The starting design is an antibody Fv modelled against a HEAT repeat protein from Gimesia, where it lies across a largely helical surface. The target sequence may represent one domain of the protein.

Target sequence: MYRSLLLLLLVLGCQSEPPVDYSTFTIDQLRTKMSDPDPGVRWKAVFETDRRDGQAVQVVEELTSLLADENVEVRRVTTQTMGTMLMDVKPPYSKEVNRAIAALRANQDSDAVVQSGIRIALGIVDSKQK

Starting design: VH: EVQLVQSGAEVKKPGESLKISCKGSGYTFKKYFLAWVRQMPGKGLEWMGMILPDNSFKRYSPSFQGQVTISADKSITTAYLQWSSLKASDTAMYYCARTRGRSPDVIAYWGQGTLVTVSS VL: DIVMTQTPLSSPVTLGQPASISCRSSQSLTVYYRPFFFSWLQQRPGQPPRLLIYKDFSEYSGVPDRFSGSGAGTDFTLKISRVEAEDVGVYYCMQGLQEPFTFGGGTKVEIK

Predicted complex (target, then binder):
């Protein structure tokens, strides 16, 4: 009984397409998913990166590109993740981080939540004096 | 375990200055936003603003901008809320609170509160 | 500012009976398919608030099973399946989407 039920549940799980557990991906795998055609995949990759202490800087260039993403929810979570990244880095910044900061400063997104996230991220940077 | 311990209750007169404190322990103090929340007697909760102690980045609710100063001293893991000139309408319970994560969007850890009474 | 409107203002409930608390925001608080910018707080008499429910519902640990949250967009509900004496207090919803972060006006749960 129990062995047969366990085998049935395993088969059903594989066939039912369970939710993908993004916590099992490496940062390189998450980087790849940040360019996926599905905005839900891009969103989940950025969100998972935000949850990992110190790893967001490894994908700073991908995050910078995602500030211009077609999907507003991807842009929103991207600014949050960039804020988290900027809390963890110290000046002098790498050329990639400086490019990200410049992109945040130049951004004129019409979405109020994106702009709020940008203000927080830039506030973190502007409060760090060498 | 995360703990926030606030300074004791205050009884003040209008026009006096006041600085109340919130000492954090059990976490890396400088890395998390710390918020101040007001609760007037018999009323609900009001977010006053927040500070990131690492760099003193701070944000105020428009209702409190210019009314209070939020500050922190990361060397002693302590945040402050201060008034230069108290009003009777400042009578309230004041909470410091830490965010659940590094983002400022969810508040999870609360101090015990500091009751401030301002009366003539 | 995002306005958070709670109903009812007071919810007197017989012990062991359910309670349901509603919160409506003036703007959507969900991101994609999850309510990431919404939370419920409980304030027992004489105590500071405490977090009950936030963001992705996988964050319910440490909260009794009788509490459950639901909703999306602008409409959110906290349910207590069987009210116990320790559940007396005021419940607040909170949005973390846009500064200033704002709370609902509170719903008082009390035993009648």
């Amino acid at each position: 009984m129990y062995r047969s039920l366990l085998l049935l549940l395993l088969v059903l799980g594989c066939q039912s397409e369970p939710p993908v557990d993004y916590s099992t991906f490496t940062i390189d795998q998450l980087r790849t998913k940040m360019s996926d055609p599905d905005p839900g995949v891009r969103w989940k990759a950025v969100f998972e990166t935000d949850r990992r202490d110190g790893q967001a800087v490894q994908v700073v260039e991908e995050l910078t590109s995602l500030l211009a993403d077609e999907n507003v929810e991807v842009r929103r979570v991207t600014t949050q993740t960039m804020g988290t990244m900027l809390m963890d880095v110290k000046p002098p910044y790498s050329k990639e981080v400086n490019r990200a900061i410049a992109a945040l400063r130049a951004n004129q997104d019409s979405d109020a939540v994106v702009q709020s996230g940008i203000r927080i991220a830039l506030g973190i940077v502007d409060s760090k004096q060498k | 375990e995360v703990q926030l311990v606030q300074s004791g209750a205050e009884v003040k007169k209008p026009g006096e200055s006041l600085k109340i404190s919130c000492k954090g322990s059990g976490y890396t103090f400088k890395k998390y936003f710390l918020a101040w929340v007001r609760q007037m007697p018999g009323k609900g909760l009001e977010w006053m603003g927040m500070i990131l102690p690492d760099n003193s980045f701070k944000r105020y609710s428009p209702s409190f901008q210019g009314q209070v100063t939020i500050s922190a001293d990361k060397s002693i893991t302590t945040a402050y809320l201060q008034w230069s000139s108290l009003k009777a309408s400042d009578t309230a319970m004041y909470y410091c609170a830490r965010t659940r994560g590094r983002s400022p969007d969810v508040i999870a850890y609360w101090g015990q509160g500091t009751l401030v009474t301002v009366s003539s | 500012d995002i306005v958070m409107t709670q109903t009812p203002l007071s919810s007197p409930v017989t012990l062991g009976q359910p309670a349901s608390i509603s919160c409506r925001s003036s703007q959507s608080l969900t991101v994609y398919y999850r309510p990431f910018f919404f939370s419920w707080l409980q304030q027992r008499p004489g105590q500071p608030p405490r977090l009950l429910i936030y963001k992705d519902f996988s964050e319910y640990s440490g909260v009794p099973d009788r509490f459950s949250g639901s909703g999306a967009g602008t409409d959110f509900t906290l349910k207590i399946s069987r009210v116990e004496a320790e559940d007396v207090g005021v419940y607040y919803c909170m949005q973390g989407l846009q500064e200033p972060f704002t709370f609902g006006g509170g719903t008082k749960v009390e035993i009648k």

Binder residues are labelled HC for the heavy chain or LC for the light chain, and target residues carry no chain label. Numbering runs sequentially along each chain and follows no antibody scheme. All structures and binding outcomes described here are computational estimates, and none has been measured.

The heavy chain covers a mostly nonpolar patch. HC F33 in CDR-H1 rests on M87, while in CDR-H2, HC L52 meets M87 and I124, and HC F57 lies over I120 and G123. In the same loop, HC N55 hydrogen bonds to the backbone of I124 and touches S127. From CDR-H3, HC R102 leans on M87 and forms a salt bridge with D88, and HC S103 hydrogen bonds to Q80. HC K30 and HC R59 sit near target residues of like charge, K90 and R119 respectively.

The light chain engages mainly through CDR-L1. LC V31 contacts E73, LC F36 rests on W43, and LC Y32 covers P39 and G40, hydrogen bonding to the G40 backbone. In CDR-L3, LC L97 meets V113.

## Design 1: LC F36Y + LC L97F

Combining LC F36Y + LC L97F gives weaker predicted binding than the starting design, which remains the current lead. The original side chains rest on W43 and V113, and the changes add a hydroxyl to the first and a bulkier ring to the second. The complex cannot be placed reliably, so contacts cannot show which change is responsible.

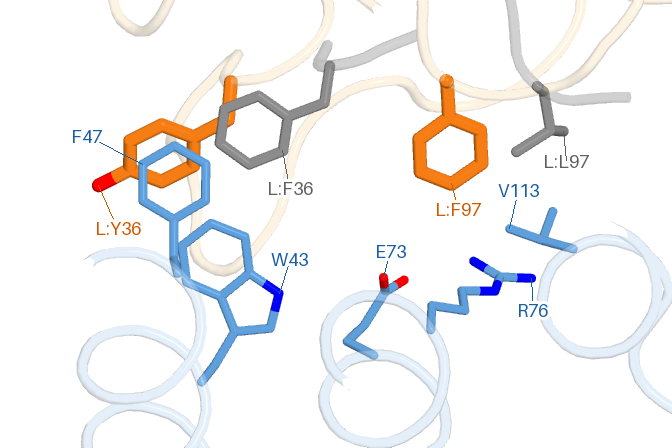
LC F36Y + LC L97F near W43, F47 and V113, with old side chains in gray, new ones in orange and target residues in blue. In every panel, a dashed line is a polar contact in that particular model; the discussion ignores those that don't recur across predictions.

## Design 2: LC V31W + LC Y32F

With LC V31W + LC Y32F, the design ranks about level with the current lead. The tryptophan keeps the valine's contact with E73 and extends to W43, R76 and V77. The phenylalanine stays over P39 and G40 and adds W43 and E73, but the hydrogen bond to G40 disappears. Broader packing may offset the lost bond, or neither may matter much. The changes are not kept.

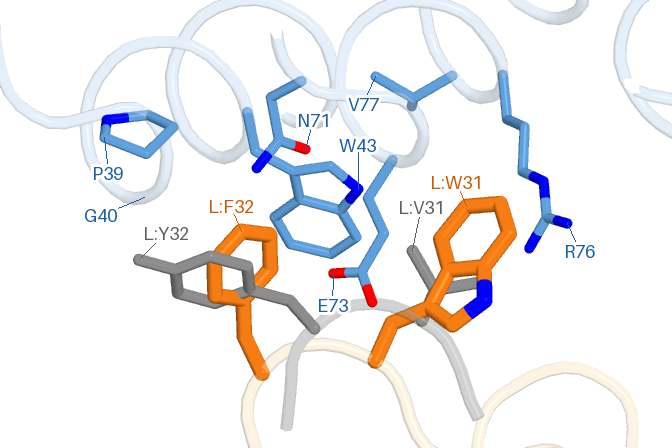
LC V31W + LC Y32F beside P39, G40, W43, E73, R76 and V77.

## Design 3: LC V31H

LC V31H leaves predicted binding essentially unchanged and is not carried forward. Histidine lies against E73 as valine does, without forming a salt bridge to it. Elsewhere, LC K55 comes near the similarly charged R51. This site seems to accept a polar ring as readily as a small nonpolar group.

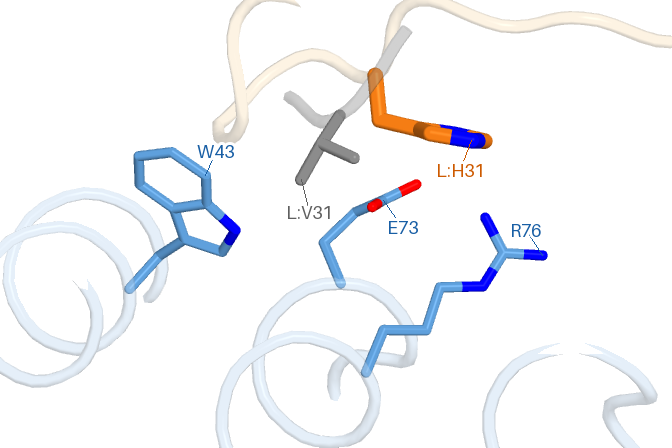
LC V31H with W43, E73 and R76.

## Design 4: HC N55Y + HC F57N

The CDR-H2 pair HC N55Y + HC F57N is expected to have little effect on affinity. Tyrosine gives up the backbone hydrogen bond and lies along I124, S127 and K128. Asparagine loses the phenylalanine's hold on I120 and only grazes G123, I124 and S127. Meanwhile, HC R59 settles onto I120 and LC Y32 onto W43. These gains may balance the loss of the ring at HC 57, and the current lead stands.

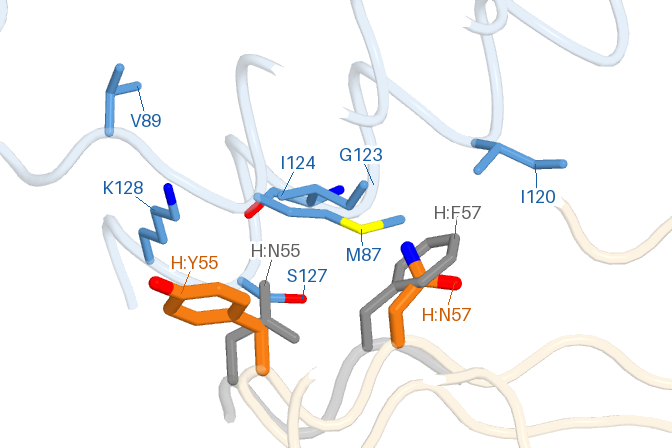
HC N55Y + HC F57N alongside I120, G123, I124, S127 and K128.

## Design 5: LC F36Y

On its own, LC F36Y ranks about the same as the current lead and is not adopted. The ring still rests on W43 and now reaches F47 too. Because the hydroxyl is tolerated here, the decline in design 1 probably reflects LC L97F or the pairing of the two changes.

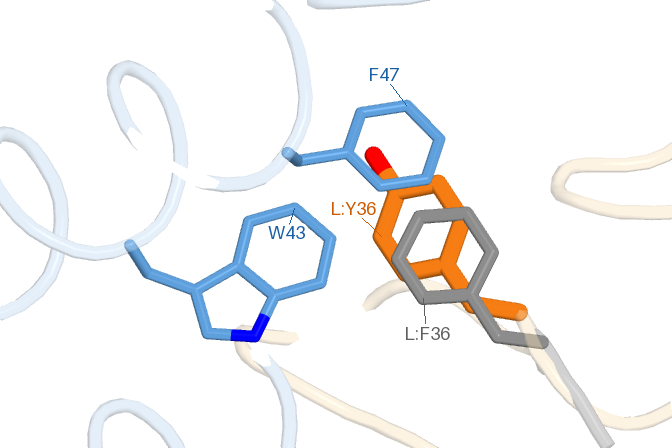
LC F36Y next to W43 and F47.

## Design 6: HC S103N + LC F36N

HC S103N + LC F36N is predicted to destabilize the complex and is set aside. In the current lead, the serine hydrogen bonds to Q80 and the phenylalanine lies on W43. No dependable arrangement emerges for the new design. Replacing the aromatic partner of W43 with a small amide is a plausible cost, but this design cannot separate the two changes.

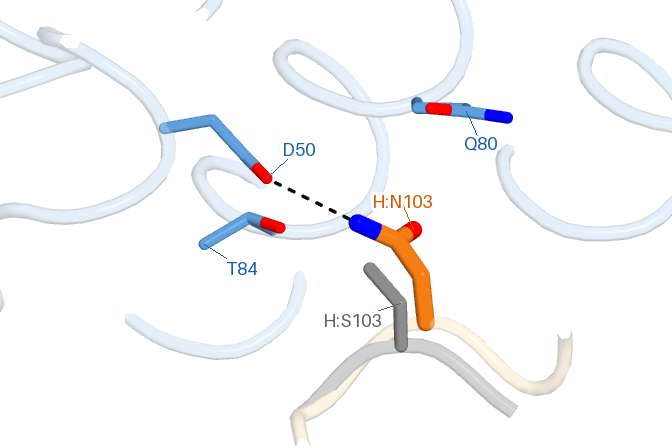
HC S103N near D50, Q80 and T84.

## Design 7: HC D54V + LC Y32N

The design carrying HC D54V + LC Y32N ranks lower, so the current lead is retained. Before the changes, HC D54 in CDR-H2 only brushes M87, whereas LC Y32 covers P39 and G40 and bonds to the G40 backbone. The new binding geometry is too uncertain to interpret. The loss of the tyrosine ring, the removal of a negative charge, or both could contribute.

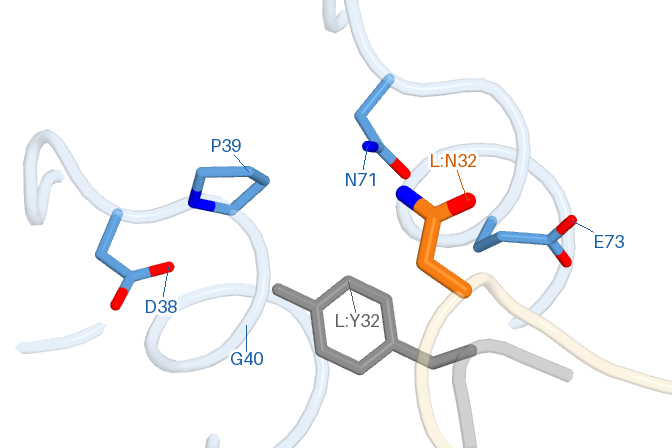
LC Y32N with P39, G40, N71 and E73.

## Design 8: HC F57Y + LC F36M

Together, HC F57Y + LC F36M are expected to reduce affinity, and neither is kept. They replace the phenylalanine over I120 and G123 and the one on W43. A flexible methionine may match the flat face of a tryptophan less well than a ring does, although without a trustworthy model of the complex this remains conjecture.

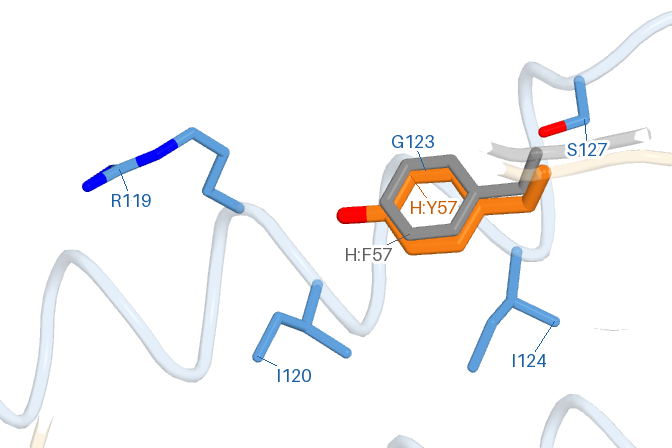
HC F57Y beside I120, G123 and I124.

## Design 9: HC F57Y + LC Y33Q

Predicted binding holds steady with HC F57Y + LC Y33Q, and the current lead stays. The new tyrosine preserves the contacts with I120 and G123 and adds I124. In CDR-L1, glutamine loses the faint contact that LC Y33 makes with K44. HC D54 also gains a salt bridge to K90, and LC Y32 reaches W43. Tyrosine thus appears acceptable at HC 57, which makes LC F36M the likelier liability in design 8.

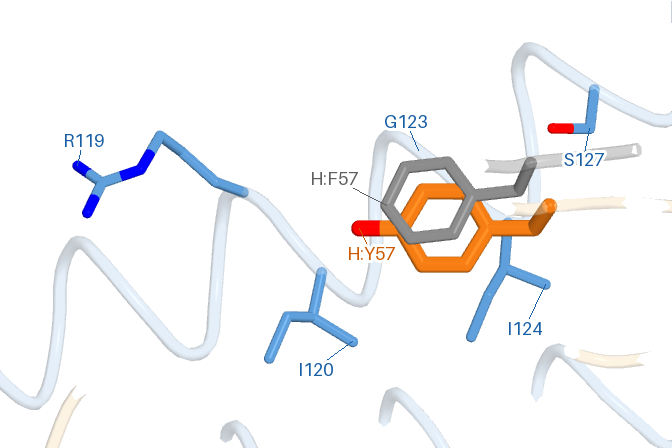
HC F57Y with R119, I120, G123, I124 and S127.

## Design 10: HC N55V

The single change HC N55V is expected to enhance affinity greatly, and this design becomes the current lead. Valine gives up the hydrogen bond to the I124 backbone and packs against S127 and K128, while nearby HC F57 gains contact with I124.

A compact nonpolar group may suit this helix surface because it can lie against the hydrocarbon part of the lysine without the cost of stripping water from an amide. The tyrosine in design 4 reaches the same residues with no net gain, but there the HC F57 ring is absent, which could mask a benefit.

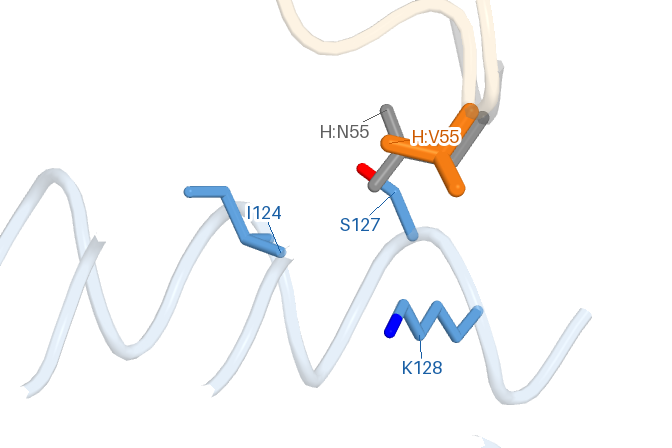
HC N55V against I124, S127 and K128.

## Design 11: LC R34Q + LC D56E

Adding LC R34Q + LC D56E to the current lead makes no appreciable difference to its rank, and both are dropped. These positions, in CDR-L1 and CDR-L2 respectively, have no persistent contact with the target before or after the changes, which probably explains the result. A contact that LC Y33 makes with G40 in the current lead is lost at no evident cost.

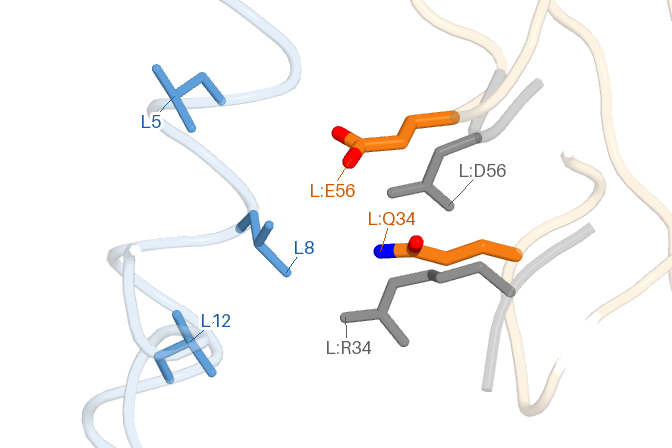
LC R34Q + LC D56E, drawn with target residues L5, L8 and L12.

## Design 12: HC S103D

With HC S103D, the modelled interface is about as favorable as before, and the change is not retained. In the current lead, the serine only skims D50, Q80 and T84. Aspartate rests on Q80 and hydrogen bonds to T84, but it also brings a negative charge close to D50, and repulsion may cancel the gain. LC Y33 again loses contact with G40.

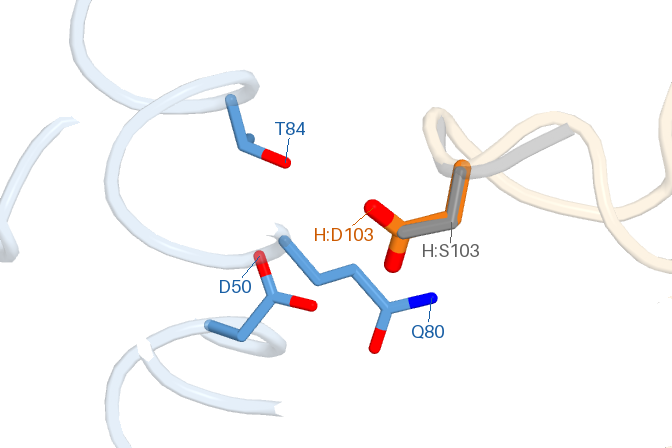
HC S103D among D50, Q80 and T84.

## Design 13: HC S103N + LC Q98L

Predicted binding is much stronger with HC S103N + LC Q98L, and both changes join HC N55V in the current lead. Asparagine replaces the serine's glancing contacts with packing on Q80. In CDR-L3, the glutamine scarcely reaches A112, whereas leucine sits on V113 alongside LC L97. The contact between LC Y33 and G40 is lost here too.

The neutral amide may engage Q80 without the charge penalty of aspartate, and leucine plausibly extends a hydrophobic patch. Neither change is tested alone, so the gain belongs to the pair. The result also suggests that LC F36N is the more likely problem in design 6, although the backgrounds differ.

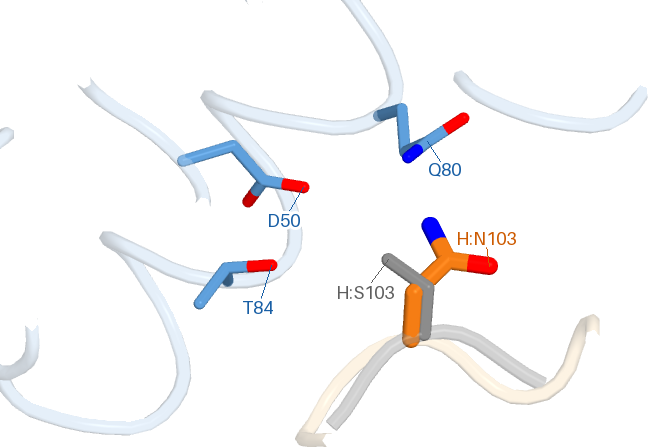
HC S103N shown with D50, Q80 and T84.

## Design 14: LC Y32L

LC Y32L ranks close to the current lead and does not replace it. The tyrosine, which now rests on G40 and W43, gives way to a leucine that contacts E73. LC Y33 regains G40, while LC F36 loses its contact with W43. CDR-L1 seems able to redistribute its contacts, and a ring at LC 32 is apparently dispensable in this background.

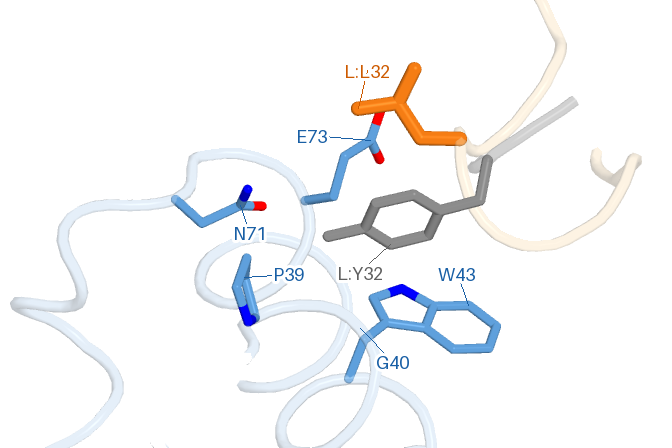
LC Y32L near G40, W43 and E73.

## Design 15: HC F57I + LC F36Y

The modelled interface deteriorates sharply with HC F57I + LC F36Y, and the pair is rejected. Isoleucine keeps G123 and I124 but loses I120, while the tyrosine meets W43 and F47 just as phenylalanine does. Since LC F36Y alone is neutral in the starting design, HC F57I is the likelier cause, perhaps because a branched chain spans less of the helix than a ring. Design 4 loses this ring without a net penalty, but there HC R59 takes over I120 and HC Y55 adds packing.

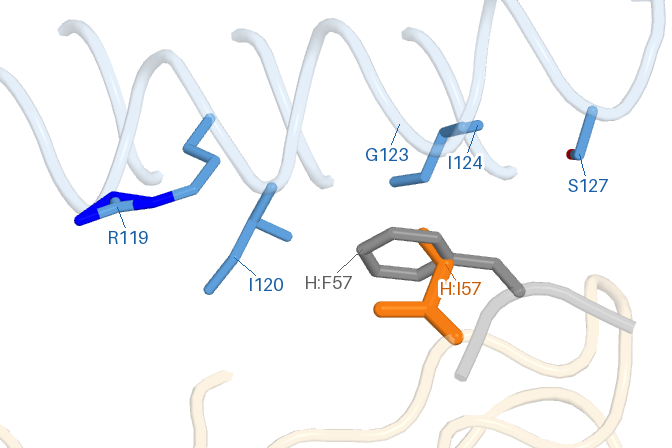
HC F57I beside I120, G123 and I124.

## The resulting interface

The best design overall is design 13, which carries HC N55V + HC S103N + LC Q98L. It ranks far higher than the starting design, and its interface is predicted with confidence.

Final design: VH: EVQLVQSGAEVKKPGESLKISCKGSGYTFKKYFLAWVRQMPGKGLEWMGMILPDVSFKRYSPSFQGQVTISADKSITTAYLQWSSLKASDTAMYYCARTRGRNPDVIAYWGQGTLVTVSS VL: DIVMTQTPLSSPVTLGQPASISCRSSQSLTVYYRPFFFSWLQQRPGQPPRLLIYKDFSEYSGVPDRFSGSGAGTDFTLKISRVEAEDVGVYYCMQGLLEPFTFGGGTKVEIK

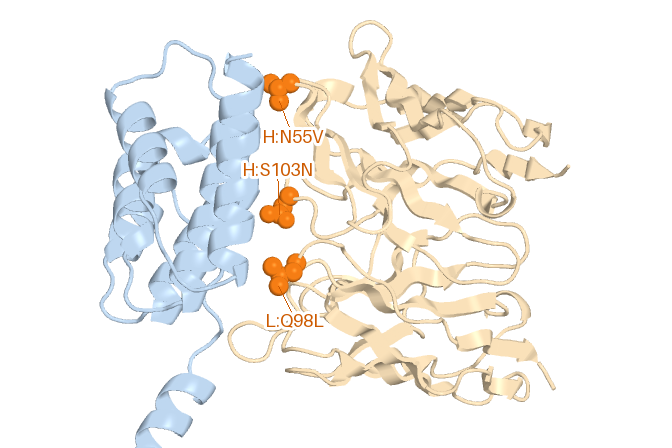
The whole final complex, with the target in pale blue, the binder in pale orange and side chains that differ from the start as orange spheres.

The predictions favor nonpolar coverage of the helical surface from V113 to K128. This means a compact valine at HC 55 against S127 and K128, an aromatic ring at HC 57 across I120, G123 and I124, and leucines at LC 97 and LC 98 on V113. LC L98 is favored together with a neutral asparagine at HC 103 on Q80, where aspartate brings no gain. An aromatic residue at LC 36, either phenylalanine or tyrosine, suits W43 and F47, while LC 31 and LC 32 accept several side chains without benefit.

HC F33 and HC L52 on M87, and HC R102 with its salt bridges to D53 and D88, complete the modelled interface, although none of them is varied. The like charges at HC K30 and HC R59 also remain untested. The changes to treat most warily are isoleucine at HC 57, asparagine or methionine at LC 36, phenylalanine at LC 97, and HC D54V + LC Y32N, bearing in mind that each is seen only in a paired design.